# Side-chain replacements in a nanobody designed against a HotDog ACOT-type domain-containing protein

The target was a HotDog ACOT-type domain-containing protein.

Target sequence: MWWDSRRVSARSIVREMSEPRSSEPVVLLNEVFPGDTNALDTLFGGRLMSIMDTAAGMAASQFAHNEFVTVSVDALKFKRPAYQGDVIRTIATVVWTSRRTVGVLVRSCRMTRSNWDPEEICSGFFFMVAIDDSMRPVEVPQFNPTSEEQKELWNSAQRARDAMR

Starting nanobody, numbered sequentially along the chain: QVQLVESGGGLVQPGGSLRLSCAASGFTISSSVMTWVRQAPGKGPEWIAVIGLYLGFSRTDSTKGRFTISRDNAKNTLYLQMTSLKPEDTALYYCAKARGGFPDSGIEYRGPGTQVTVSS

Structure prediction before any mutation:
């Protein structure tokens, strides 16, 4: 019942906001326009990072219902370029938490309109601090990994965080 | 070595606009959490805007959407766009690099500030 979210009561909204959430992925689709590319028609790295950060912020906000400030990006891997006219699929998943920080795994792939097989172009862990209206850090719900994949991603995010320190 | 230099302050009438600039050298602002802080006479410092590695936020309780933080990574320069200025916005405004984290970890580097005075 995909439209039932429109029927969520105020009490249900408050309960949902106060509970830890699953790491349901956020998916963004973007087209690479001429204004996003250099003279070789390749997507600017800064534009790609902005797309990925937007996805990470949405995943974090969906999880904790706050605004989030990106404080680090770790284990960043640039695998291949994307070109003008490509479709970029960006998937952001909450995989790790501390008291006031959410760690989001972000993966971007390129596709062409004639070939929808995704080709990974970039991945990384985005560490984001929750803030309130007065710019103060606030506590976030805790993510509890349950599957072996989730536990491995948690450990990978933790290692990336520890290497930064 | 590390240097932050603010500019763009001055005297402005109520309702006016100013754009503050903060030129950074000795480090890369795009890989740092950067902030704008103001301090009015006789008051403590007030964190009014923050920009993470990619997105920025301004306080909504005291500035009511009138202030916008941004940066130009190619120029290594941070900005604060202020509109609909009010006398209570009168303060010394300075940019800062947040220490290790945000914002409770304190300030690692700051500039000398630029004075903004809003009066008739």
């Amino acid at each position: 019942m995909w439209w039932d979210s429109r029927r969520v009561s105020a009490r249900s909204i408050v309960r949902e906001m106060s509970e830890p959430r699953s790491s349901e992925p956020v998916v963004l689709l973007n087209e690479v326009f001429p204004g996003d590319t250099n003279a070789l028609d390749t997507l600017f790295g800064g534009r790609l990072m902005s797309i990925m950060d937007t996805a990470a912020g949405m995943a974090a906000s969906q999880f904790a219902h706050n605004e989030f400030v990106t404080v680090s990006v770790d284990a960043l891997k640039f695998k291949r370029p994307a070109y003008q006219g490509d479709v970029i699929r960006t998937i952001a998943t909450v995989v790790w938490t501390s008291r006031r920080t959410v760690g989001v795994l972000v993966r971007s792939c390129r596709m062409t309109r004639s070939n929808w097989d995704p080709e990974e172009i970039c991945s990384g862990f985005f560490f984001m601090v929750a803030i309130d209206d007065s710019m103060r850090p606030v506590e976030v719900p805790q993510f509890n990994p349950t599957s072996e994949e989730q536990k491995e991603l948690w450990n990978s995010a933790q290692r990336a965080r520890d290497a930064m320190r | 070595q590390v240097q932050l230099v603010e500019s763009g302050g001055g005297l402005v009438q109520p309702g006016g606009s100013l754009r503050l600039s903060c030129a950074a050298s000795g480090f890369t602002i795009s890989s740092s959490v950067m902030t704008w802080v103001r301090q009015a006479p006789g008051k403590g410092p007030e964190w009014i805007a923050v920009i993470g590695l990619y997105l920025g936020f301004s306080r909504t309780d005291s500035t009511k959407g009138r202030f916008t933080i941004s940066r130009d990574n190619a120029k290594n320069t941070l900005y604060l766009q202020m509109t609909s200025l009010k006398p209570e916005d009168t303060a010394l405004y300075y940019c800062a690099k947040a220490r290790g984290g945000f914002p409770d970890s304190g300030i690692e580097y700051r500039g000398p500030g630029t004075q903004v005075t809003v009066s008739s």

All structures and outcomes described here were computed, and none was measured experimentally.

## 1. Variant G52H

The G52H variant looked, in the prediction, like a large step backward from the starting design. Gly52, in the binder's CDR2 loop, had only grazed target Val69 and Thr70, and with histidine no reliable complex could be modelled. An imidazole ring may have been too bulky for a position so close to the target strand.

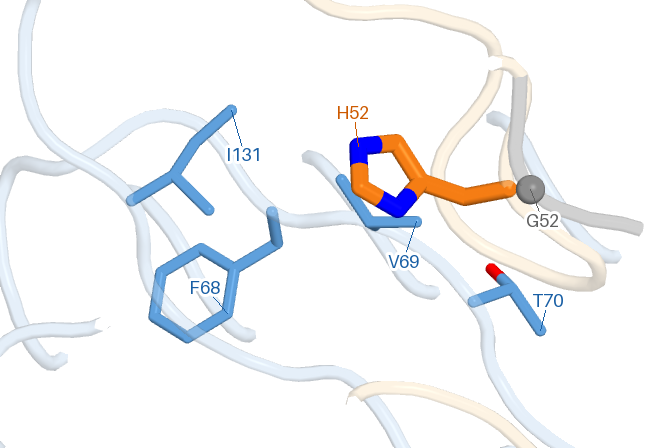
G52H overlaid on the earlier pose near target Val69 and Thr70, with the old side chain gray, the new one orange and target residues blue. Only one of the repeated predictions is pictured each time, with dashes for its possible hydrogen bonds; the discussion ignores those that don't recur across predictions.

## 2. Variant Y54H

Owing to Y54H, the complex was predicted to weaken. Tyr54 of CDR2 had rested against Met49, Asp53, Thr70, Val73 and Phe126, a largely nonpolar patch spanning helix and strands of the target. The variant could not be placed with confidence, but the smaller, more polar histidine plausibly suited this patch less well.

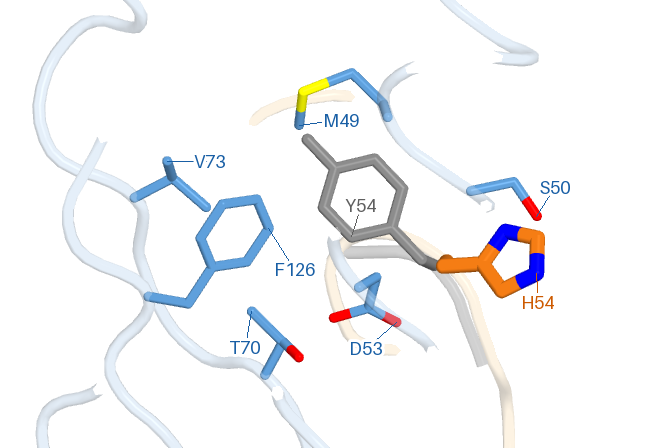
Y54H among target Met49, Ser50, Asp53, Thr70, Val73 and Phe126.

## 3. Variant D104N

Introducing D104N into the starting design greatly loosened its predicted grip on the target. Asp104, in the binder's CDR3 loop, had formed a salt bridge with target Arg100 and lain against target Pro137. Asparagine has a similar shape but no charge, so loss of the ion pair may have mattered in this version of the loop. The variant gave no dependable structure with which to check that inference.

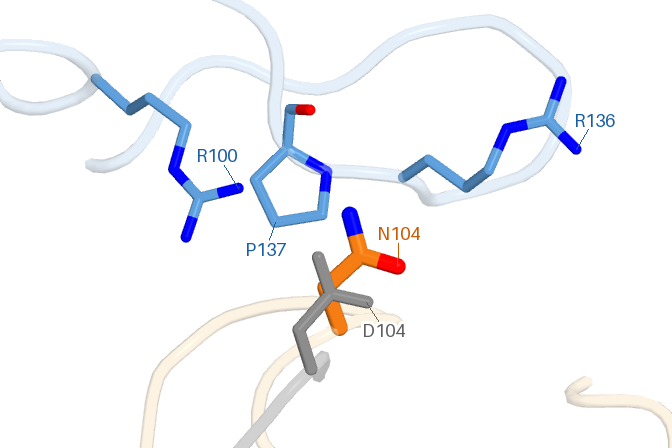
D104N superimposed on the earlier pose, with target Arg100, Arg136 and Pro137.

## 4. Variant L53Q

The L53Q variant appeared, by computation, to be a severe setback. Leu53 of CDR2 had shared a main-chain hydrogen bond with target Thr70 and packed along the strand from Thr70 to Ser72. No convincing binding mode emerged with glutamine, whose polar amide was probably a poor substitute for leucine's compact hydrocarbon surface.

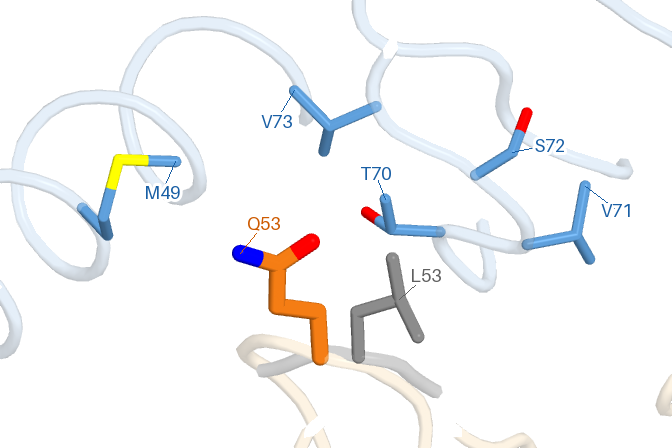
L53Q laid onto the earlier pose beside target Thr70, Val71 and Ser72.

## 5. Variant L55R

As a result of L55R, the modelled complex strengthened greatly. Leu55 of CDR2 had merely brushed Asp53 on a target helix, whereas arginine formed a salt bridge with it. The gain most likely came from giving this carboxylate a positively charged partner in place of a nonpolar neighbour. The variant became the best design so far, and Arg55 was carried forward.

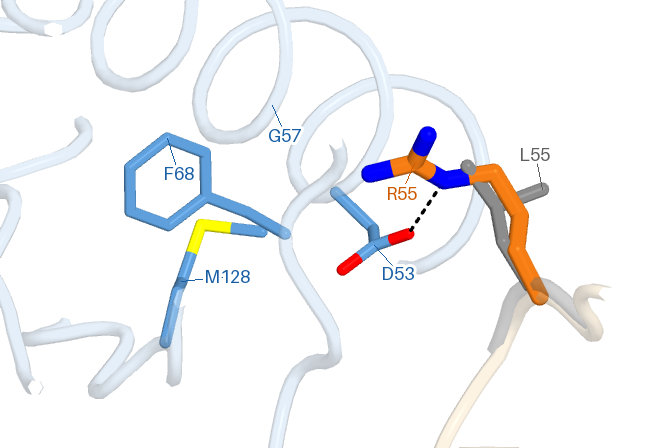
L55R with target Asp53, Gly57, Phe68 and Met128.

## 6. Variant V50P

Grafting V50P onto the best design so far sharply reduced its expected hold on the target. Val50 of CDR2 had made hydrophobic contact with target Val69 and Met135, while the proline variant had no well-defined placement. Proline restricts the backbone and lacks an amide hydrogen, so it may have distorted the strand leading into the binding loop.

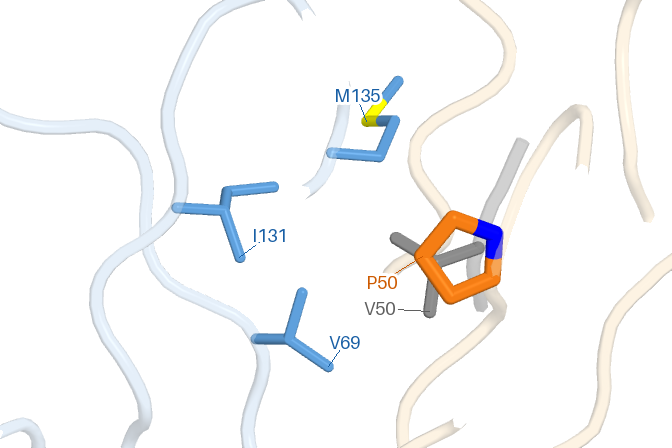
V50P near target Val69, Ile131 and Met135.

## 7. Variant L53A, Y54K, R59Q, D104T

The variant combining L53A, Y54K, R59Q and D104T was predicted to be far poorer than the best design so far. In the binder, it shortened Leu53 beside the target strand and put a charge at position 54, facing the nonpolar patch. It also replaced Arg59, which had leaned on target Ser134 and Met135, and removed the acidic partner of target Arg100. No trustworthy complex resulted, and the loss could not be assigned to any one replacement.

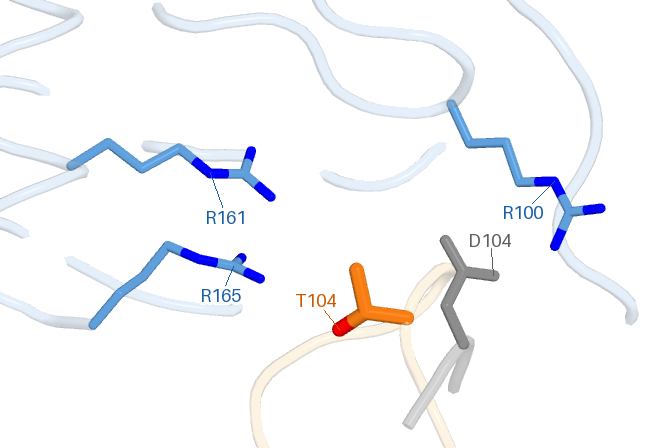
D104T overlaid on the earlier pose, with target Arg100, Arg161 and Arg165.

## 8. Variant G52S

With G52S, the computed association became much weaker. Glycine had made only glancing contact with target Val69 and Thr70, yet serine left the binder's placement uncertain. That a small side chain fared badly, as histidine had, suggested that position 52 needed either the minimal bulk of glycine or its backbone freedom.

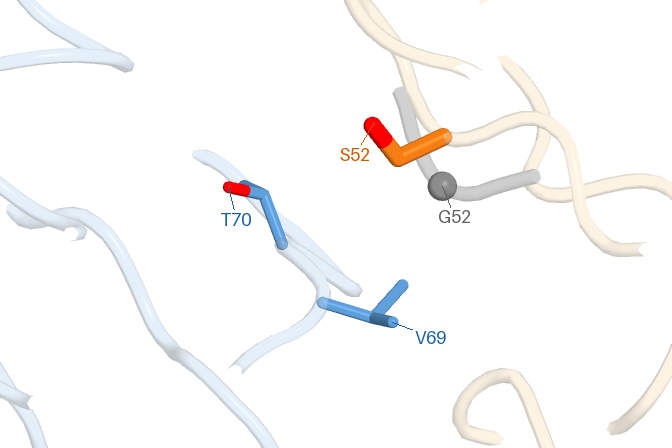
G52S beside target Val69 and Thr70.

## 9. Variant S58P

Adding S58P to the best design so far markedly loosened its predicted grip. At this CDR2 position, serine and proline alike only skimmed target Met135, so the contacts did not explain the result. Backbone strain next to the binder's Phe57 was one possibility.

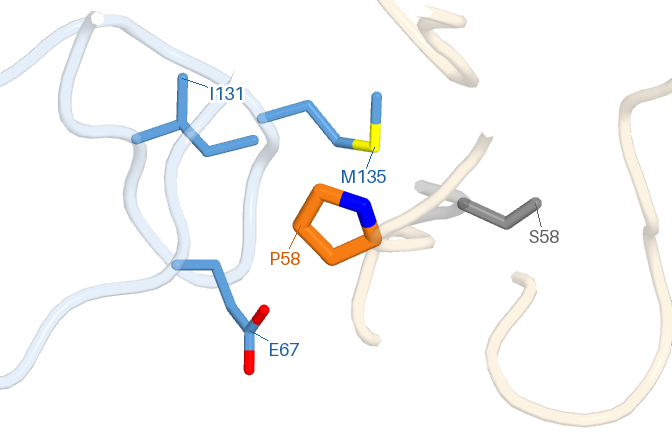
S58P with target Glu67, Ile131 and Met135.

## 10. Variant Y54H with Arg55 present

The Y54H replacement, now made alongside Arg55, looked like a large step backward in the model. Histidine hydrogen-bonded to target Ser50 and packed against Ser50 and Asp53, but gave up tyrosine's contacts with target Met49, Thr70, Val73 and Phe126. Binder Phe102 also lost contact with target Val71. The new polar interaction apparently could not compensate for the lost nonpolar packing.

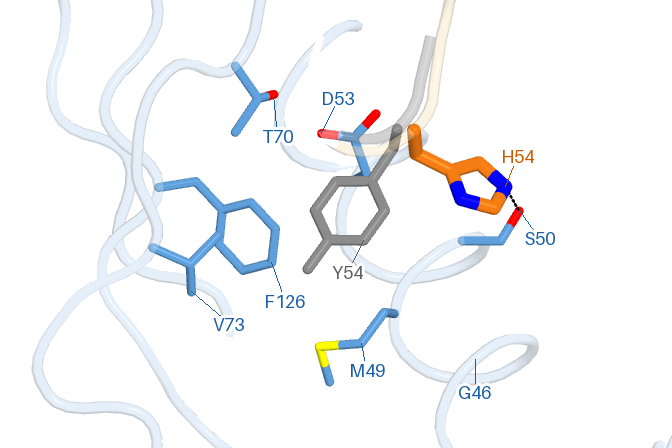
Y54H with target Met49, Ser50, Asp53, Val73 and Phe126.

## 11. Variant Y54F

Owing to Y54F, the complex was predicted to strengthen. Phenylalanine kept tyrosine's contacts with target Met49, Asp53, Thr70, Val73 and Phe126, although binder Val50 no longer packed against target Val69. The contacts alone did not account for the gain, but tyrosine's hydroxyl had made no hydrogen bond to the target and may have been costly to bury. Phe54 joined Arg55 in the best design so far.

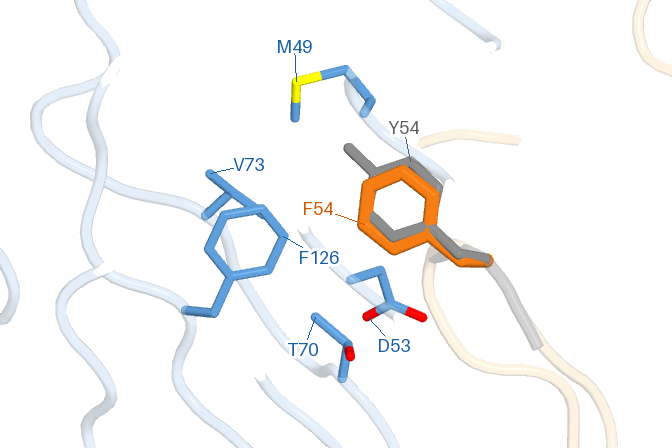
Y54F among target Met49, Asp53, Thr70, Val73 and Phe126.

## 12. Variant L53G

Placing L53G in the best design so far greatly weakened its modelled hold, and no credible arrangement of the complex was found. Glycine could in principle have retained the main-chain hydrogen bond to target Thr70. The result therefore suggested that the leucine side chain itself mattered, by covering target Thr70, Val71 and Ser72 or by steadying the loop.

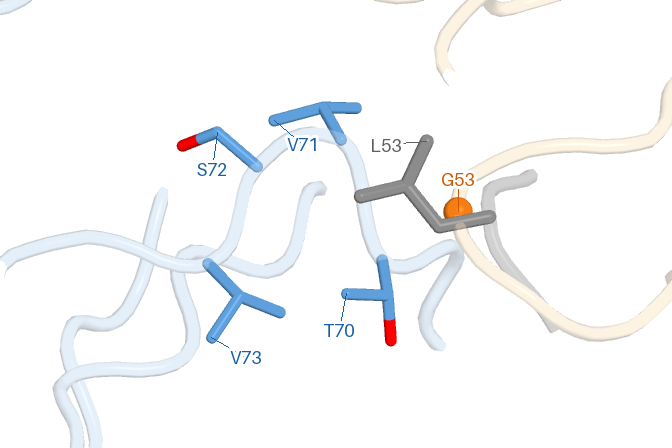
L53G superimposed on the earlier pose along target Thr70 to Val73.

## 13. Variant F57V

The F57V variant was computed to bind far less well than the best design so far. Phe57 of CDR2 had spread across target Glu67, Phe68, Val69, Ile131 and Met135, of which valine reached only Glu67 and Ile131. Binder Phe102 also lost its packing against target Val69. Hydrophobicity alone thus seemed insufficient without the reach of an aromatic ring.

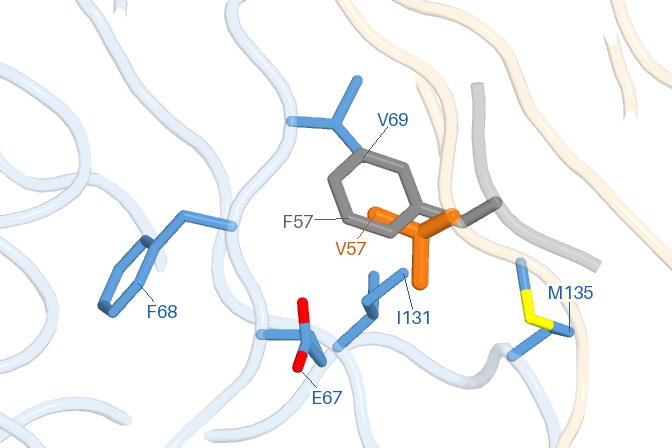
F57V with target Glu67, Phe68, Val69, Ile131 and Met135.

## 14. Variant I29F, G100A, D104G, S105G

With I29F, G100A, D104G and S105G together, the predicted complex strengthened. Binder positions 29 in CDR1 and 100 in CDR3 had no persistent target contact before or after. Gly104 gave up aspartate's salt bridge and only grazed target Arg100 and Pro137, while Gly105 came lightly against that same proline.

The salt bridge was therefore dispensable in this setting, but the contacts offered no reason for the gain. A change in loop shape or flexibility was conceivable, and no single replacement could be credited. All four were carried into the best design so far.

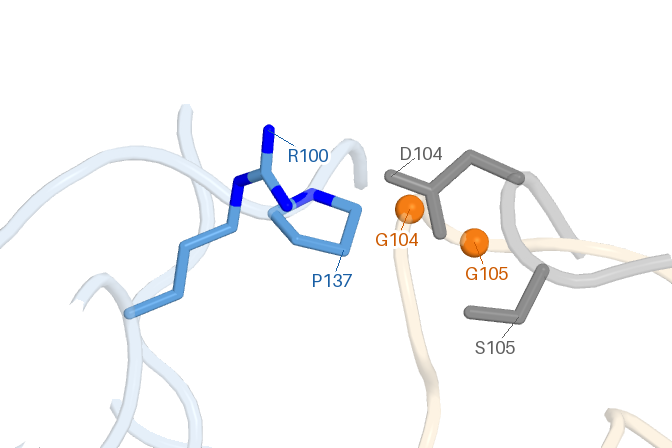
D104G and S105G near target Arg100 and Pro137.

## 15. Variant R99P, A100P, G104D, G105S

Grafting R99P, A100P, G104D and G105S onto the best design so far loosened its expected grip. Binder positions 99 and 100 still made no lasting target contact. The restored Asp104 and Ser105 lost the glycines' light contacts, and the salt bridge to target Arg100 did not return, although binder Pro103 gained packing against target Pro137. The new prolines may have reshaped CDR3, but their effect could not be separated from that of the reversions.

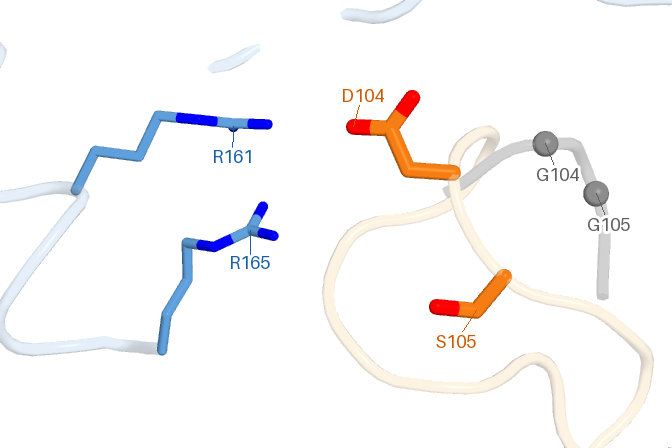
G104D and G105S with target Arg161 and Arg165, the earlier binder laid onto the new pose.

## 16. Variant L53Y, F54Y, F57K, F102L

The variant bearing L53Y, F54Y, F57K and F102L looked like a major loss in predicted binding, and its position on the target was unresolved. In the binder, it enlarged the strand-facing residue 53, restored the hydroxyl at 54 and exchanged the ring at 57 for a charged chain. It also shrank Phe102 of CDR3, which had lain against target Val129 and Pro137. Several nonpolar contacts were probably disturbed at once, in unknown proportions.

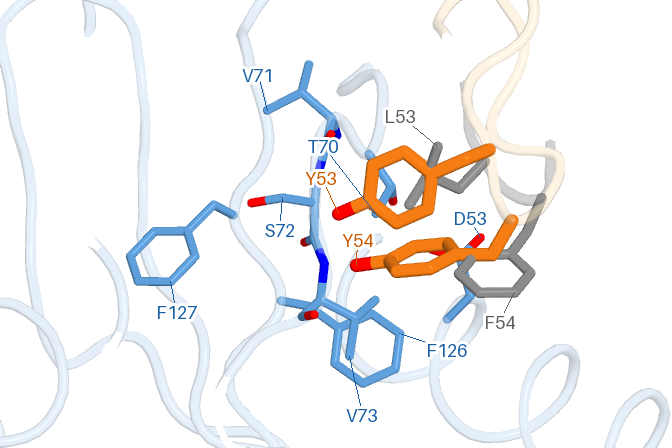
F54Y and L53Y overlaid on the earlier pose, with target Asp53, Thr70 to Val73 and Phe126.

## 17. Variant F57Y

After F57Y, the complex was predicted to remain about as stable as before. Tyrosine preserved the ring's contacts with target Glu67, Phe68, Val69, Ile131 and Met135 and added a hydrogen bond to the Phe68 backbone. That bond may only have repaid the cost of removing water from the hydroxyl. The replacement was not carried forward.

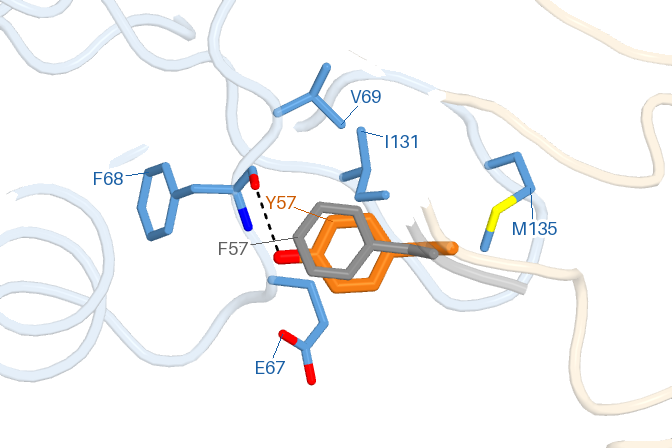
F57Y with target Glu67, Phe68, Val69, Ile131 and Met135.

## The best design and the target's preferences

Variant 14 was the best design overall and was predicted to bind far better than the start. It carried I29F, Y54F, L55R, G100A, D104G and S105G.

Final sequence: QVQLVESGGGLVQPGGSLRLSCAASGFTFSSSVMTWVRQAPGKGPEWIAVIGLFRGFSRTDSTKGRFTISRDNAKNTLYLQMTSLKPEDTALYYCAKARAGFPGGGIEYRGPGTQVTVSS

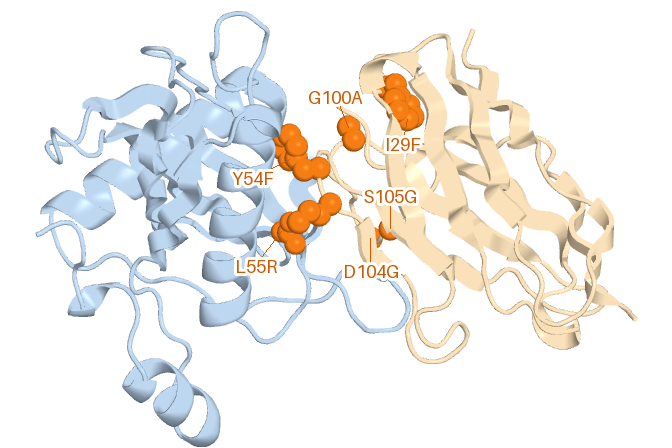
The whole final complex, with the target pale blue, the binder pale orange and the side chains that differ from the start as orange spheres.

The predictions favored an interface carried mainly by the binder's CDR2. Leucine suited position 53, where it lay along the target strand and made a main-chain hydrogen bond to target Thr70. At 54, facing target Met49, Val73 and Phe126, phenylalanine was preferred to tyrosine, and tyrosine to histidine. Position 55 favored arginine, paired with target Asp53, and position 57 favored either phenylalanine or tyrosine. Binder Val33, Val50, Arg59 and Phe102 supplied the surrounding packing.

The predictions argued against adding a side chain at binder position 52, placing proline at 50 or 58, or making 53, 54 or 57 much smaller or strongly polar. Asp104 depended on context, since asparagine alone was poorly tolerated whereas glycine was accepted among other replacements. Added hydrogen bonds brought no predicted gain at 54 or 57, where preserving broad aromatic packing appeared to matter more.